# Side-chain swaps in a nanobody against a WYL domain-containing protein

The target was a WYL domain-containing protein from Carnobacterium divergens.

Target sequence: MQKQTKLGTDFEVEIKEQAKDLFYKENYPSMKLIETDKIIIKGSYQQHEEPFIANYLLRYGETILAIRPPALKKIVENRINELAKYYQNIQ

Starting nanobody, numbered sequentially and not by an antibody scheme: EVQLVESGGGLVQPGGSLRLSCAASGGTSGYNIMGWFRQAPGKEREFVAAIITDTGITAYADSVKGRFTISADNSKNTAYLQMNSLKPEDTAVYYCAKGDIGQYYDWGQGTLVTVSS

Predicted starting complex, target first:
Amino acid sequence: MQKQTKLGTDFEVEIKEQAKDLFYKENYPSMKLIETDKIIIKGSYQQHEEPFIANYLLRYGETILAIRPPALKKIVENRINELAKYYQNIQ
Amino acid sequence: EVQLVESGGGLVQPGGSLRLSCAASGGTSGYNIMGWFRQAPGKEREFVAAIITDTGITAYADSVKGRFTISADNSKNTAYLQMNSLKPEDTAVYYCAKGDIGQYYDWGQGTLVTVSS
């Protein structure tokens, strides 16, 4: 079964040095780590995968320095807010 | 190496239910996402539902939200699609797929679901 041109969103996430091990332990095949003067995860996700990419990025915590595009950053922010509300109501 | 086999398709009346299964054989190669897509005659294949098997996070197409439920049983390497309140518009060949964020690598051959009086 062949797929036409992928309809997806390219993204970049800049991370701190200490987070390199997180990437090498768990990543998706569509992602790669680029090291120059910055450490950047490059990858892509499809339209329906927003919950998946947000969940993946949450594991990085405060080691994330930048998220592009802004729409992806907003998705991550929304997931954080949802989790905060959830934890406010657990026993 | 990994083969995906769909089952559970058939003919059902509007308002009825079906449960599709997608069994992976030969083990998994570490792919985290199982999904369902469908293709009606003369139309492009469209996304239906997907689940990240290690966390249980799900995603659904708007057209099936509230009616379909995806789940996974990791001990059996199987994903399920529970389809309730079926409509004629749900008639399609349903394909199981396995992959990761950004791409599905393995696809089943499909199972036909017909919703008709």

Every structure and change in binding described here was predicted, and none was measured.

## A50Y/I52M/T58W

All three swaps fell in the binder's CDR2 loop, where A50 and I52 rested against target F52, and T58 grazed target P51 and F52. Together they were expected to make no real difference, so the starting design remained the parent sequence, the one on which the next variant was built. Y50 and M52 kept target F52 and reached target H48 and Y28, respectively. Costs elsewhere may have offset this: binder Y104 lost its hydrogen bond to target H48, and binder D54 neared the like-charged target E26.

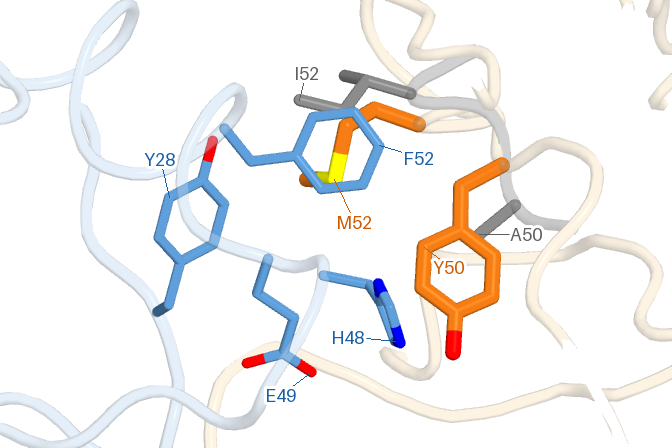
A50Y/I52M beside target Y28, H48 and F52, with old side chains gray, new ones orange and target residues blue. These views use one predicted model apiece and draw its polar contacts as dashes; a bond that most other predictions lack is treated as absent in the text.

## N32H/T58I

Binder N32, in CDR1, only brushed target Y28, and T58 was similarly peripheral. Predicted binding stayed about level, and neither swap was kept. H32 found no lasting partner, while I58 skimmed target P51 and F52 as threonine had, so there was probably little to gain or lose.

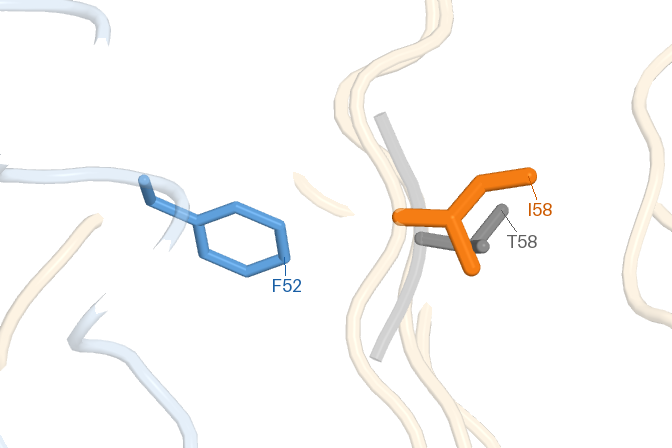
T58I near target F52.

## A50G/I51A

This variant shortened two CDR2 residues: A50, which lay against target F52, and I51, which hardly reached it. The pair was expected neither to help nor to hurt, and was set aside. G50 largely let go of target F52, while binder A59 picked up target P51. The methyl group of A50 seemed dispensable in this setting.

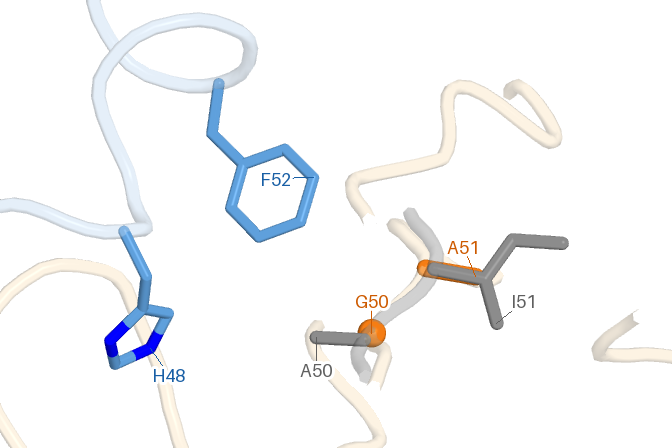
A50G/I51A with target H48 and F52.

## I52S/T55R/I101D

Binder I52 leaned on target F52, and T55 had no regular partner. In CDR3, I101 sat among target Y28, Y45, F52 and I53, its backbone hydrogen-bonded to target S30. The swaps were expected to hurt and were dropped. No reliable binding arrangement emerged, but a charged aspartate would plausibly pay heavily for shedding water among those nonpolar surfaces.

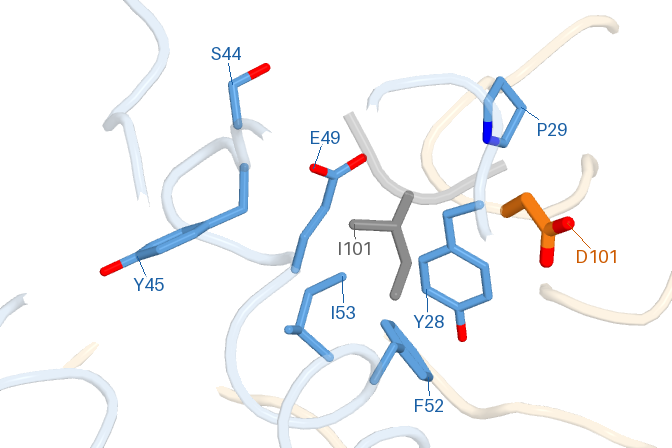
I101D among target Y28, Y45, F52 and I53.

## I52N/I101L/Y104A

Binder I52, on target F52, and I101, in the hydrophobic pocket, changed again. With them went Y104, which lay against target H48 and hydrogen-bonded to it. This combination was expected to help greatly, and it became the parent sequence.

N52 stayed on target F52 and added a hydrogen bond to target Y28. L101 fitted among target Y28, Y45, E49 and I53. A104 gave up target H48, but binder F37 now met that histidine, and the backbone of binder Q103 bonded to target Q46. Removing the bulky tyrosine may have let CDR3 settle differently, although this variant could not separate the three effects.

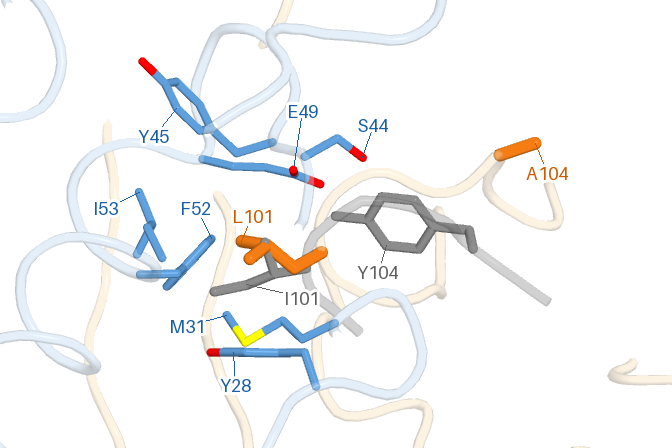
I101L/Y104A with target Y28, Y45, E49 and I53.

## N52F/Y105N

Binder N52 held the hydrogen bond to target Y28, and Y105 bonded to target H48 and E49. Replacing both was expected to hurt badly, so the parent sequence stood. The complex could not be modelled with confidence. Lost hydrogen bonds were a reasonable suspect, since a phenylalanine side chain has no polar group and asparagine lacks tyrosine's reach.

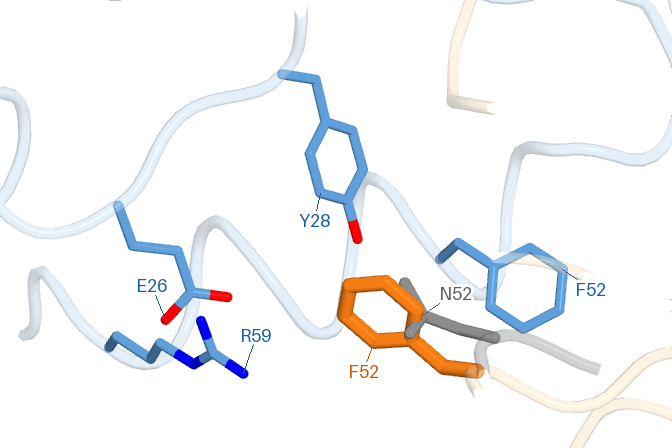
The binder's N52F swap near target Y28 and F52.

## A59Q/D100W/L101K

Binder A59 touched target P51, D100 touched target P29, and L101 filled the pocket by target Y45 and I53. A large loss in predicted binding ruled this variant out. It had no dependable placement on the target. Burying lysine's charge was a likely cost, though the larger glutamine and tryptophan could also have crowded the interface.

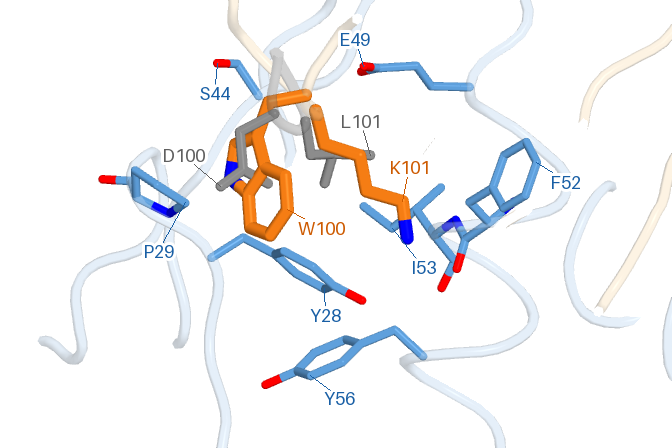
D100W/L101K with target Y28, P29, E49 and I53.

## N52D

Binder N52, bonded to target Y28 and resting on target F52, changed alone. The swap was expected to help and was carried forward. D52 kept both contacts, while binder I33 reached target Y28 and binder D100 gained hydrogen bonds to target S30. Aspartate has nearly the shape of asparagine, but its charged carboxylate may accept a stronger hydrogen bond from the tyrosine hydroxyl.

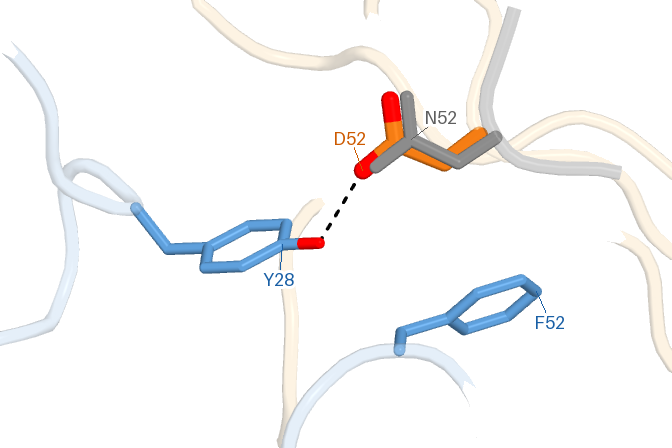
N52D beside target Y28 and F52.

## N32P/M34F/Q103R

Neither N32 nor M34 in CDR1 had a steady partner, whereas binder Q103 touched target S30 and bonded through its backbone to target Q46. Expected to help, all three swaps entered the parent sequence.

P32 met target Y28, and F34 stayed off the interface. R103 retained glutamine's contacts, stretched along target Q4 and K6, and hydrogen-bonded to target S44. On either side, binder G102 and A104 formed backbone-to-backbone hydrogen bonds with target L7 and T5, respectively. This pairing with the target's N-terminal stretch may explain the gain, though no single swap could be credited.

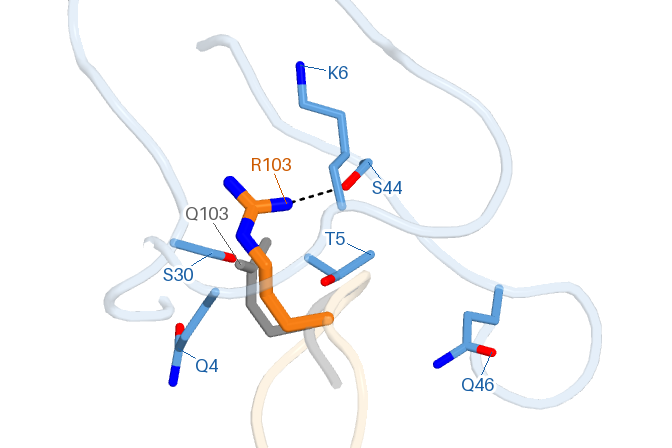
Q103R with target Q4, K6, S30 and S44.

## Y31L/I51D/L101I

Binder Y31 and I51 had little or no target contact, while L101 occupied the pocket. The variant was expected to hurt severely and was discarded. I101 now touched target L58, and L31 lay by target R79, E82 and L83, on a different patch. Isoleucine had fitted the pocket in the starting design, so it was an unlikely sole cause. A charge at binder position 51, which usually faces a nanobody's core, may have unsettled CDR2.

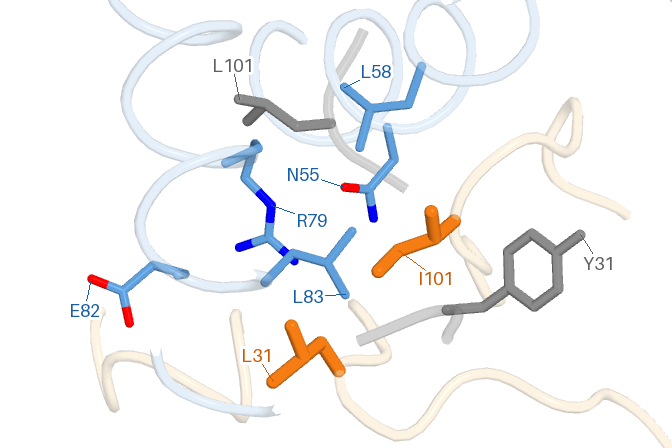
Y31L/L101I near target L58, R79, E82 and L83, with the old binder laid onto the new pose.

## I33K/D100F/G102D

Binder I33 lay against target E49 and F52, and D100 engaged target P29 and S30. The backbone of G102 bonded to target L7, S44 and E49. Predicted binding fell sharply, and the swaps were rejected. The nanobody shifted, putting K33 on target Y28 and F52, F100 on target H48, E49 and F52, and D102 on target P29. Binder D52 lost its bond to target Y28. The added bulk and charge probably could not fit the earlier arrangement.

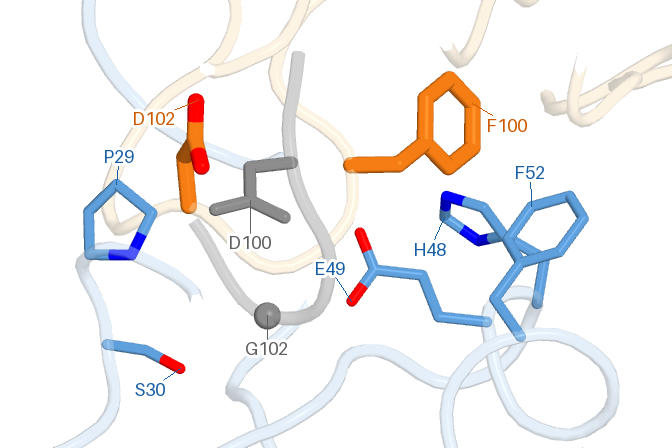
D100F/G102D near target P29, H48, E49 and F52, with the old binder superimposed on the new pose.

## D52S/I57V/D100S

Binder D52 and D100 hydrogen-bonded to target Y28 and S30, respectively, and I57 covered target P51, F52 and N55. Shortening all three was expected to hurt a great deal, leaving the parent sequence unchanged. V57 kept its partners, but neither serine held its aspartate's bond, and binder A104 came unpaired from target T5. The missing polar contacts looked more important than isoleucine's lost methyl group.

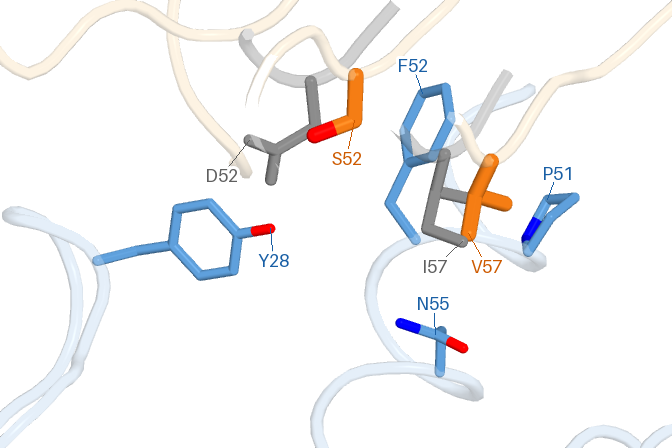
D52S/I57V with target Y28, P51, F52 and N55.

## A50G/G102T/Y105H

Binder A50 touched target F52, G102 made its three backbone links, and Y105 bonded to target H48 and E49. These swaps were expected to hurt markedly and were not retained. T102 pressed against target S30, S44 and Y45, keeping only the bond to target E49, while H105 lost both of tyrosine's partners. Because A50G had been tolerated earlier, suspicion fell on the CDR3 swaps. Glycine may allow a closeness that a side chain prevents.

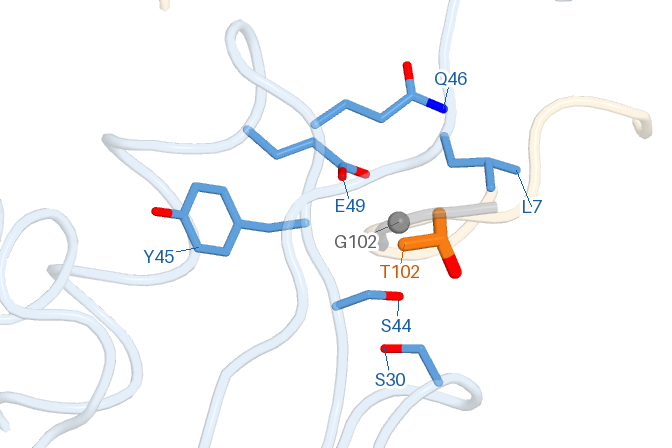
G102T among target L7, S30, S44, Y45 and E49.

## P32N/D52N/R103K

Binder P32 and D52 both contacted target Y28, and R103 spanned target Q4, K6, S30 and S44. The predicted penalty was large, so all three stayed as they were. N32 hardly reached target Y28, though N52 still bonded to it. K103 kept only target S30 and Q46, and the backbone pairing with target T5 and L7 disappeared. Undoing N52D probably contributed, and positive charge alone did not appear to reproduce arginine's contacts.

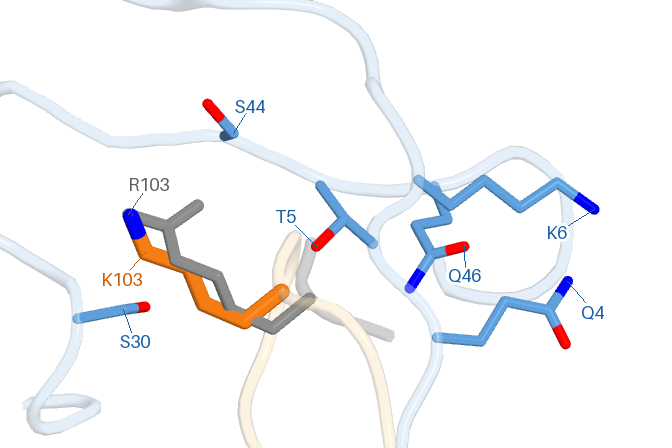
R103K with target Q4, K6, S30 and S44.

## L101Y/G102Y/R103S

This variant altered three consecutive CDR3 residues: L101 in the pocket, G102 paired with target L7, and R103 along target Q4 and K6. It was expected to hurt heavily and went no further. No trustworthy complex was available to inspect, but two aromatic rings were probably too much for such a closely fitted loop.

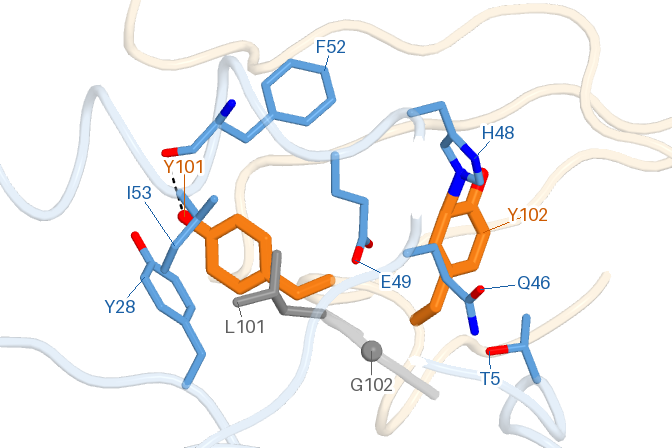
L101Y/G102Y near target Y28, E49, F52 and I53.

## D54N/R103L

Binder D54 had no consistent contact, while R103 lay across target Q4, K6 and S30 and bonded to target S44. The pair was expected to help and joined the parent sequence. L103 lost the bond to target S44 but kept the other contacts, and binder A104 gained target L7. The site thus seemed to value a hydrocarbon surface over charge. N54 still had no steady partner, but it removed a charge that had approached target E26 in some variants, so either swap could have contributed.

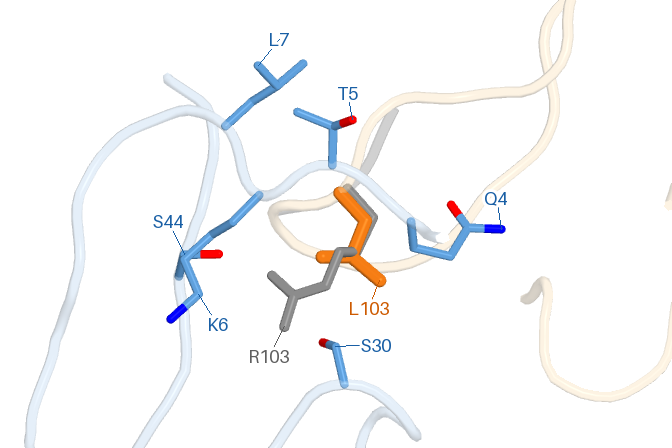
R103L with target Q4, K6, L7 and S30.

## Y31N/I57Y/L103F

Binder Y31 grazed target Q4, I57 covered target P51, F52 and N55, and L103 rested on target Q4, K6 and S30. The swaps were expected to hurt and were left behind. N31 made no stable contact, yet both new aromatic residues kept the old partners, with Y57 adding a hydrogen bond to target R79 and F103 touching target T5. The contacts did not explain the loss.

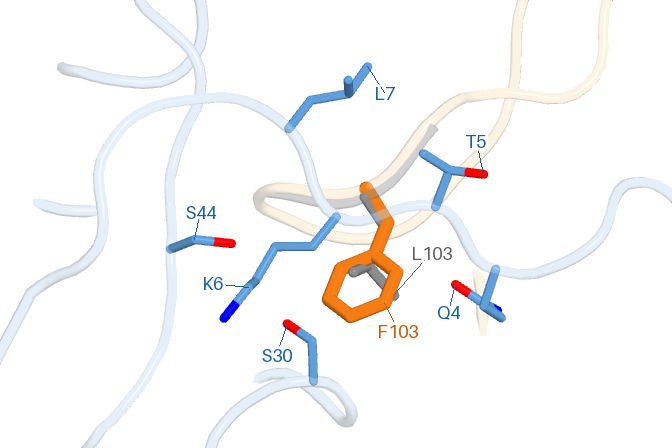
L103F with target Q4, T5, K6 and S30.

## D52S/L101I/L103K

Binder D52 bonded to target Y28, L101 filled the pocket, and L103 lay along target Q4 and K6. Changing them was expected to hurt substantially, and the parent sequence was retained. S52 and I101 kept the same partners, but K103 lost target Q4 and K6, as lysine had before. Repulsion from target K6 was possible, although arginine had been accommodated there. A weaker bond from serine or a poorer isoleucine fit could have added to the cost.

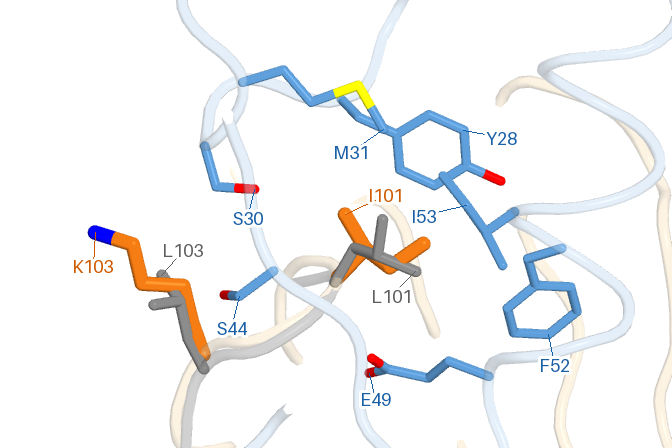
L101I/L103K with target Y28, S30, E49 and I53.

## A104Y

Binder A104 touched target L7 and paired with the backbone of target T5. Restoring the original tyrosine was by itself expected to hurt greatly, so alanine stayed. Y104 regained its hydrogen bond to target H48, but binder F37 lost that histidine, and both backbone bonds to target T5 and L7 vanished. The large ring apparently made its own contact at the expense of the surrounding fit.

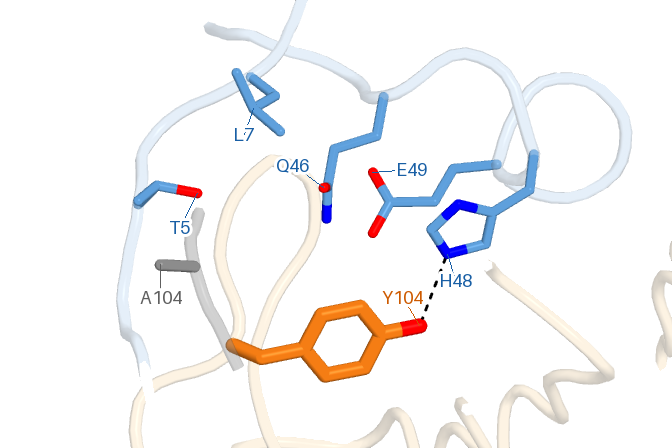
A104Y with target T5, L7 and H48.

## The resulting design

The best design was the parent sequence established by D54N/R103L. It differed from the start by N32P/M34F/I52D/D54N/I101L/Q103L/Y104A and was predicted to bind far better, with a confidently modelled interface.

Final sequence: EVQLVESGGGLVQPGGSLRLSCAASGGTSGYPIFGWFRQAPGKEREFVAAIDTNTGITAYADSVKGRFTISADNSKNTAYLQMNSLKPEDTAVYYCAKGDLGLAYDWGQGTLVTVSS

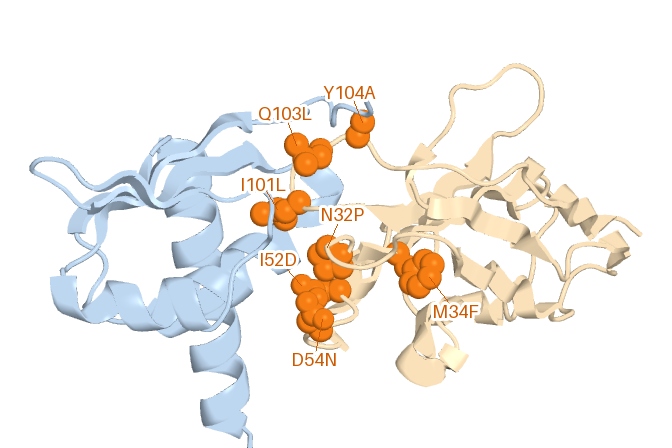
The whole final complex, with the target pale blue, the binder pale orange and side chains that differ from the start as orange spheres.

## What this target wanted from a binder

The predictions favored a closely fitted CDR3. That meant leucine at binder position 101 among target Y28, Y45, E49 and I53, and leucine at 103 along target Q4, K6 and S30, where arginine also served. Glycine at 102 and alanine at 104 suited backbone pairing with target L7 and T5. Flanking them, binder D100 hydrogen-bonded to target S30, and Y105 to target H48 and E49.

Outside CDR3, the predictions favored a compact hydrogen-bond acceptor at binder position 52, preferably aspartate, facing target Y28 together with binder P32. Nonpolar binder residues covered the nearby helix: I33, A50 and I57 around target F52, and framework F37 and F47 against target H48.

The clearest thing to avoid was tyrosine at binder position 104. Variants with charged or aromatic residues at 101, any tested replacement of D100, G102 or Y105, lysine at 103, or serine at 52 also lost predicted binding. Those swaps always came with others, so the firmest predicted preferences were the two tested alone: aspartate over asparagine at 52, and alanine over tyrosine at 104.